Target, the PTS sugar transporter subunit IIA from Eubacteriales: MIIDAEPFKDKEELFLYISEKFEETGIVSDKVAFKQSLDSRESLGPTYMGEFIAIPHGKCKEVIKPGVGFIRCKDSFIYRSGEEEGPVKYIFVLAIIDNQADNSHLRILATLSGYLVREEFVELIANAQSYEELLNGIDQLEK

Starting binder, a 90-residue minibinder: SERERRIRRATRLFYRALRRIWISAEGVPKEEVIDVFADTADRIIEALPDEEFERILDRGFEEIEAVVRSMEDEDDEEVLELIRELEESV

Computed backbone of the complex, before any changes:
């Protein structure tokens, strides 16, 4: 989780940042391959969700630790995604391992969609001051 | 009203989610994608419990399900167009 990052110039800068961080932390084995996978998904259609949220995702063999990353920016920046664009401040990045049997990313999208409807979740992601606080708040939503 | 605003917002989020799921579901069997769509609807309905909203979402889901079940594998854009039209009608 990255809290209160400086806003990015554009989506390209965001994707480079994500790919670098994911390689540094061992989530992916190759930042160039992951960056290409992010761009490949973007070419199919938008990952901008509206309401300051984007859910970029990359699927490639170089993903070692599949999961969801969260980035909150100090201020919004314009996220141009397919034919859609708008301000983004909150980024949920999916790292998806490329294998034929695993479609869990679709369930993650369903789960996030339910959370995004909940105003409590919107408040949580805007105000959490640590990864622990975010996770505890998410657990409370599920009760 | 505030209730109507929340319903429109949640309905729009639903269709936006389905569009993104469909785009990301390359190679996934239709029945699994339909199940994910149903799961998405259930989660969103639970997040905003309202009988009118539930009927709106169920009707929208059923319309999309019918097209997905009737289409040939190469007609991805028909599903996307329907979802976009449903979103715009909100």

All structures and binding changes here are computed predictions, not measurements.

## Design 1: R9Y, D35P

Per the model, R9Y with D35P probably impairs recognition of the target. In helix 1, R9 forms a salt bridge with target E51 and hydrogen-bonds to the backbone of L116 and V117. Tyrosine keeps only the packing on E51 and the L116 bond. In helix 2, P35 gives up a salt bridge to target R107. Either loss could matter.

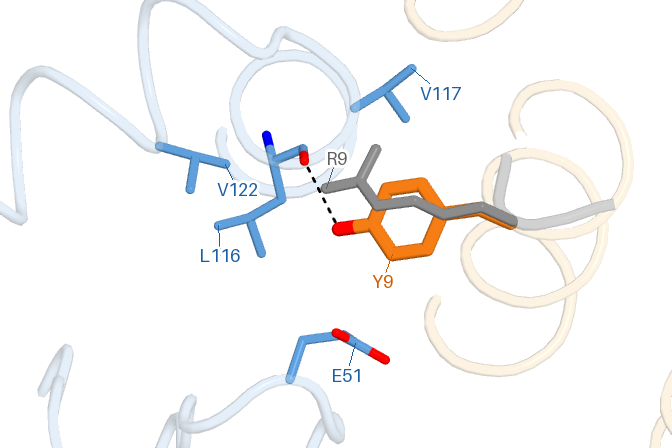
R9Y beside target E51, L116 and V117, with the old side chain gray, the new one orange and target residues blue. Throughout, dashed lines are the polar contacts of just the one model drawn; some don't hold up in repeat predictions, and the text doesn't count them.

## Design 2: L13A, D35N

The binder bearing L13A and D35N is predicted to fall far below the starting design. L13 rests against target L116 and V117, whereas alanine only grazes V117, probably leaving this hydrophobic patch underfilled. Neutral N35 also loses the salt bridge to target R107.

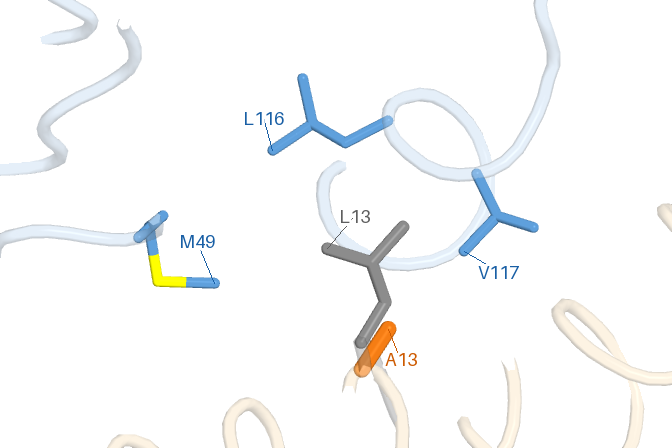
L13A near target M49, L116 and V117.

## Design 3: S24F, A25V, T40I

With S24F, A25V and T40I, modelled binding is much looser. S24, at the end of helix 1, hydrogen-bonds to target R41 and H57. Phenylalanine replaces those bonds with bulky packing, plausibly a poor trade at a polar site. V25 and I40 keep their predecessors' contacts with target L106 and A110, respectively.

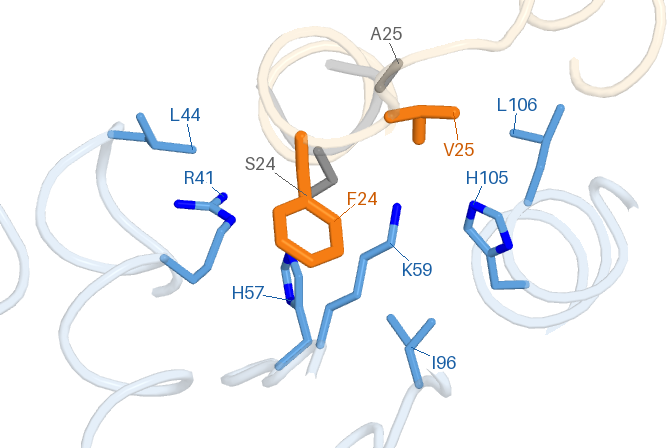
S24F and A25V among target R41, H57, H105 and L106.

## Design 4: I23D, V28T

Taken together, I23D and V28T appear to favor predicted binding. In the loop after helix 1, T28 keeps valine's packing on target N103 and L106, and its hydroxyl adds a hydrogen bond to N103, a possible source of the gain. D23 largely gives up isoleucine's packing on target R41, L44 and G45. The salt bridge from binder D35 also disappears, suggesting it is dispensable. Both mutations are carried forward in the best design so far.

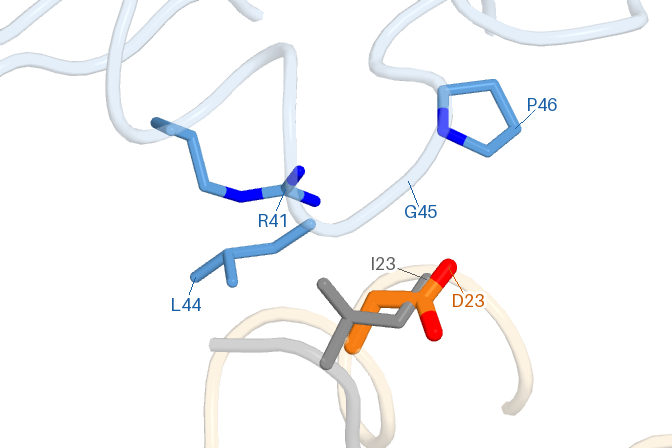
I23D beside target R41, L44, G45 and P46.

## Design 5: L18A, S70A

The model suggests that L18A with S70A severely impairs recognition. Neither position, in helices 1 and 3, holds a steady target contact before or after, so direct contacts do not explain this. Shortening L18 may loosen the binder's own packing. Nearby, binder R19 loses its salt bridge to target E84.

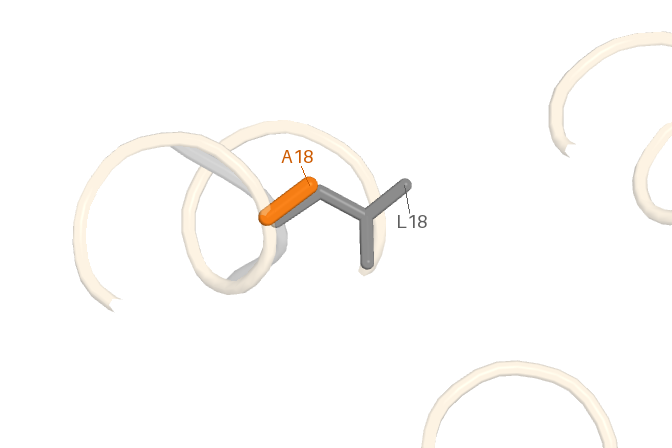
L18A, with no target residue close enough to draw.

## Design 6: R16I, E26Y, I44V

The binder carrying R16I, E26Y and I44V is predicted to do far worse than the best design so far, and its placement on the target is uncertain. Beforehand, R16 lies against target M49 and hydrogen-bonds to its backbone, I44 contacts target S113 and V117, and E26 only brushes target L44. Isoleucine cannot supply arginine's side-chain bond, but the new contacts are unknown.

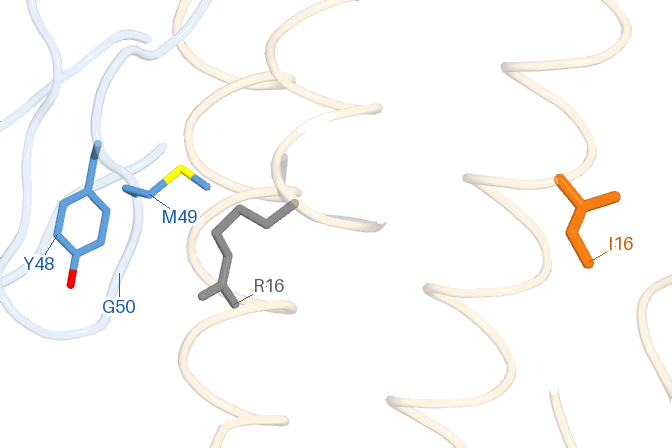
R16I laid onto the earlier design's pose, near target Y48, M49 and G50.

## Design 7: E26P, A38R

For E26P with A38R, expected binding is about that of the best design so far. P26 sits more closely against target L44 than glutamate does, while binder T28 loses its packing on target L106, so small changes may cancel. Position 38 has no steady target contact either way. Neither mutation is kept.

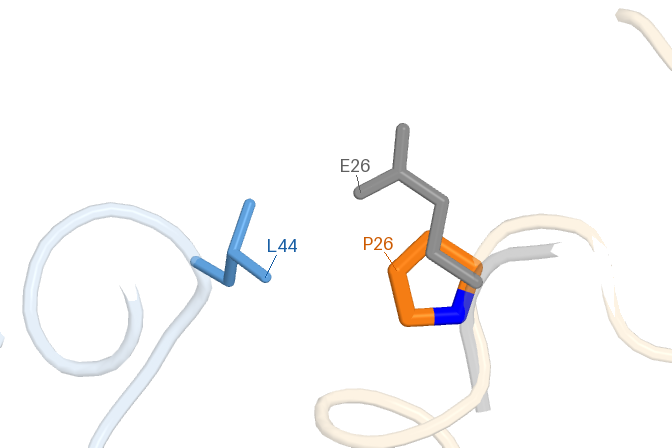
E26P beside target L44.

## Design 8: A17G, R20M, A25G

As a set, A17G, R20M and A25G appear to disfavor modelled binding. R20 combines packing with a hydrogen bond to the backbone of target Y48 and a salt bridge to E84. Methionine packs widely, including on target M49, I55 and L109, but makes neither polar link. G17, like alanine, scarcely reaches the target, and G25 nearly loses target L106. The glycines may also make the binder too flexible.

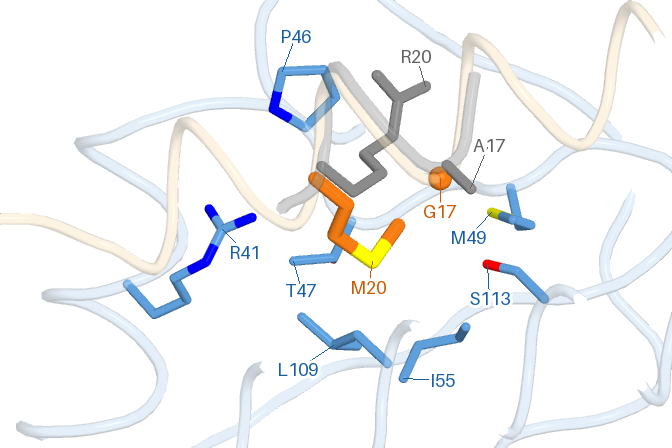
R20M and A17G near target P46, M49, I55 and L109.

## Design 9: A10Q, R16M

Per the model, A10Q with R16M probably weakens recognition sharply. M16 still lies against target M49 but loses the backbone hydrogen bond, suggesting that packing alone is insufficient here. Q10 keeps alanine's contact with target V117 and adds a bond to its backbone, while neighboring binder R9 loses its bond to target L116.

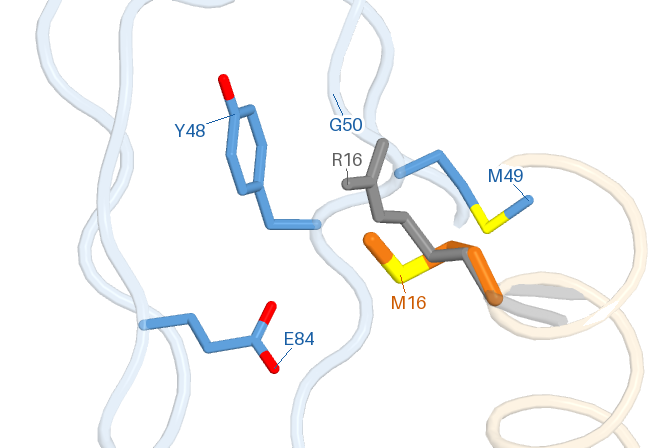
R16M near target Y48, M49, G50 and E84.

## Design 10: D23R, A25F

The binder with D23R and A25F greatly underperforms the best design so far in the prediction. R23 gains a hydrogen bond to the backbone of target L44, and F25, like alanine, contacts target L106. However, binder S24 loses its backbone bond to target H105, and T28 slips off L106. The larger side chains may displace this end of the binder.

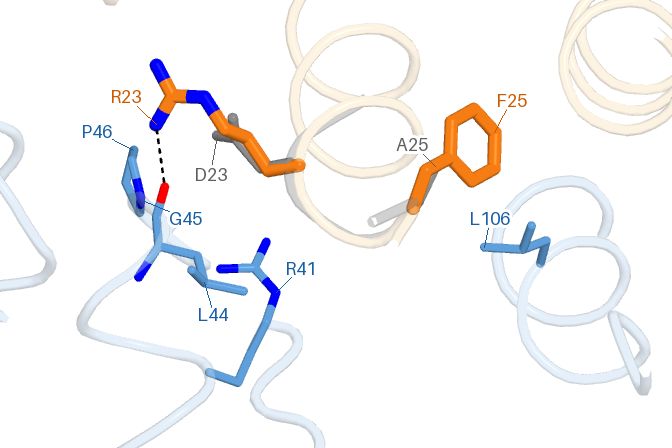
D23R and A25F near target R41, L44 and L106.

## Design 11: R9E, S24V

With R9E and S24V, the binder is expected to hold the target more loosely. E9 puts a negative charge beside target E51, replacing a salt bridge with likely repulsion, and loses arginine's backbone bonds. V24 retains the backbone bond to target H105 but has no hydroxyl for R41 and H57.

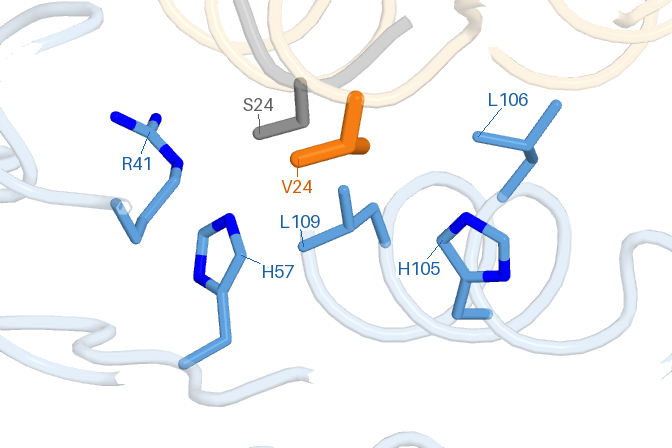
S24V among target R41, H57 and H105.

## Design 12: R16E, E32M, R43W

Together, R16E, E32M and R43W appear strongly unfavorable to predicted binding, and no reliable bound arrangement emerges. Glutamate cannot donate R16's hydrogen bond to the target M49 backbone. Rigid tryptophan may fit poorly where R43 lies across target A110 and T111, while E32 has only a glancing contact with target N103 to lose. These explanations remain tentative.

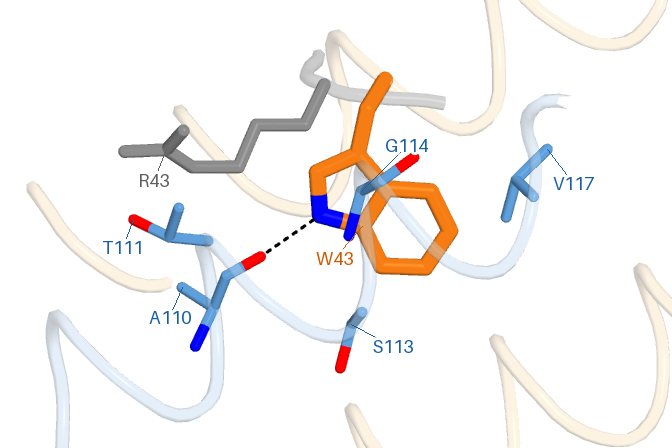
R43W near target A110, T111 and G114.

## Design 13: S24G, A47R

According to the model, S24G with A47R probably impairs recognition greatly. G24 keeps the backbone bond to target H105 but loses those to R41 and H57, as every replacement of this serine does. R47 retains alanine's contacts with target V117 and R118 but brings a positive charge close to R118, which likely repels it.

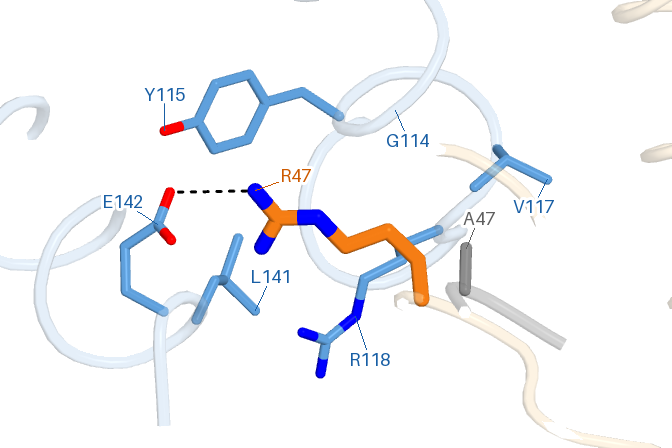
A47R near target V117 and R118.

## Design 14: A10V, R43Y, A47Y

The binder bearing A10V, R43Y and A47Y is computed to trail the best design so far by a wide margin. Each position keeps its target partners: V117 for V10, A110 and T111 for Y43, and V117 and R118 for Y47. Yet binder L13 loses target L116, and binder I44 loses target S113. Added bulk may be propping the surfaces apart.

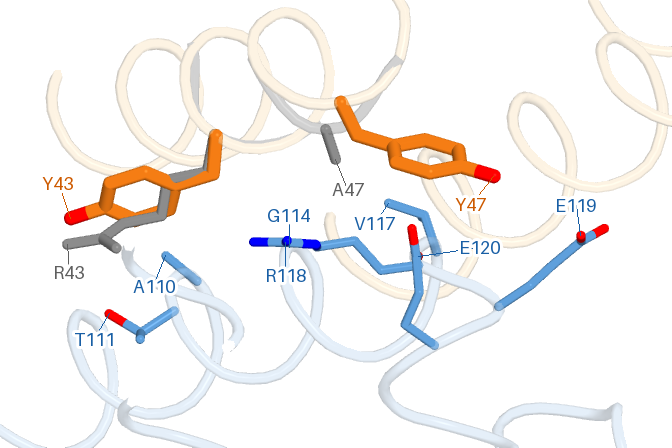
A47Y and R43Y along target A110, T111, V117 and R118.

## Design 15: L13Y, V36I

For L13Y with V36I, predicted binding is much weaker. Y13 keeps leucine's contacts with target L116 and V117 and also reaches M49, while I36, like valine, meets target L106 and R107. Elsewhere, binder R20 loses target I55 and binder A47 loses target V117. Alongside L13A, this hints that leucine is about the size position 13 needs, though neither mutation is tested alone.

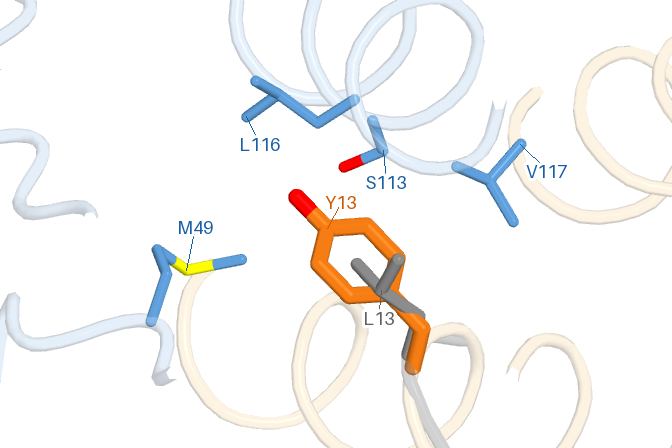
L13Y among target M49, S113, L116 and V117.

## Design 16: A17M, D42N, R84K

Taken together, A17M, D42N and R84K appear to favor modelled binding. Where alanine hardly meets the target, M17 reaches target M49, I55, L109 and S113, apparently filling a mostly hydrophobic hollow. Binder R16 gains a bond to the target Y48 backbone and a salt bridge to E84, although binder A10 and A47 lose their packing on target V117. Positions 42 and 84 of the binder have no steady target contact, making M17 the likeliest contributor, though it is not isolated. All three mutations are kept.

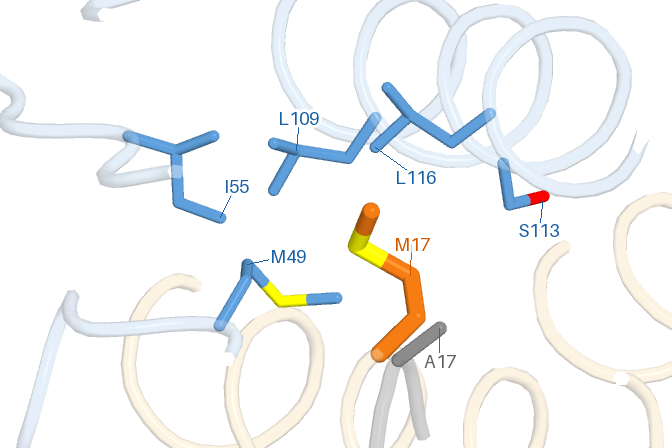
A17M among target M49, I55, L109 and S113.

## What the target wants

Design 16 is the best overall, combining I23D, V28T, A17M, D42N and R84K. It is predicted to bind far better than the start, with a confidently modelled interface.

Final binder: SERERRIRRATRLFYRMLRRIWDSAEGTPKEEVIDVFADTANRIIEALPDEEFERILDRGFEEIEAVVRSMEDEDDEEVLELIKELEESV

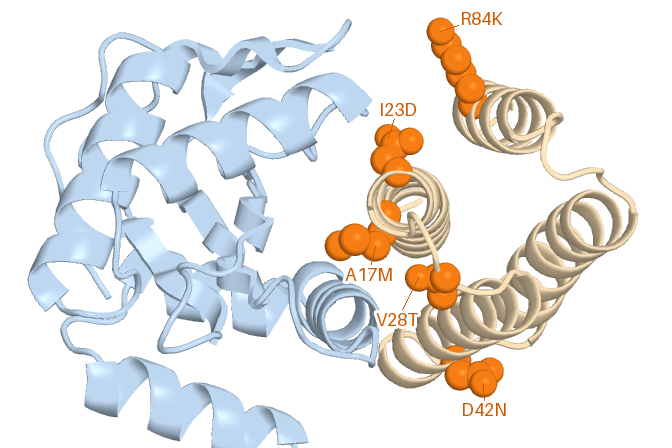
The final complex, with the target pale blue, the binder pale orange and side chains changed from the start as orange spheres.

The predictions favor a hydrophobic center on binder helix 1, with leucine at 13 against target L116 and V117, and methionine at 17 reaching target M49, I55 and L109. Around it, they favor arginines at binder positions 9, 16 and 20, which pair with target E51 or E84 while hydrogen-bonding to the target backbone. Small hydroxyl side chains suit the far end: serine at 24 for target R41 and H57, and threonine at 28 for target N103. Helix 2 supplies packing through binder V36, T40, R43 and I44.

The predictions disfavor replacing those helix 1 arginines or S24, enlarging the binder alanines at 10, 25 and 47, putting aromatics at 13 or 43, and placing like charges beside target E51 or R118. Binder L18 may be worth preserving despite lacking a steady target contact. Because every design combines mutations, each single-position preference remains an inference.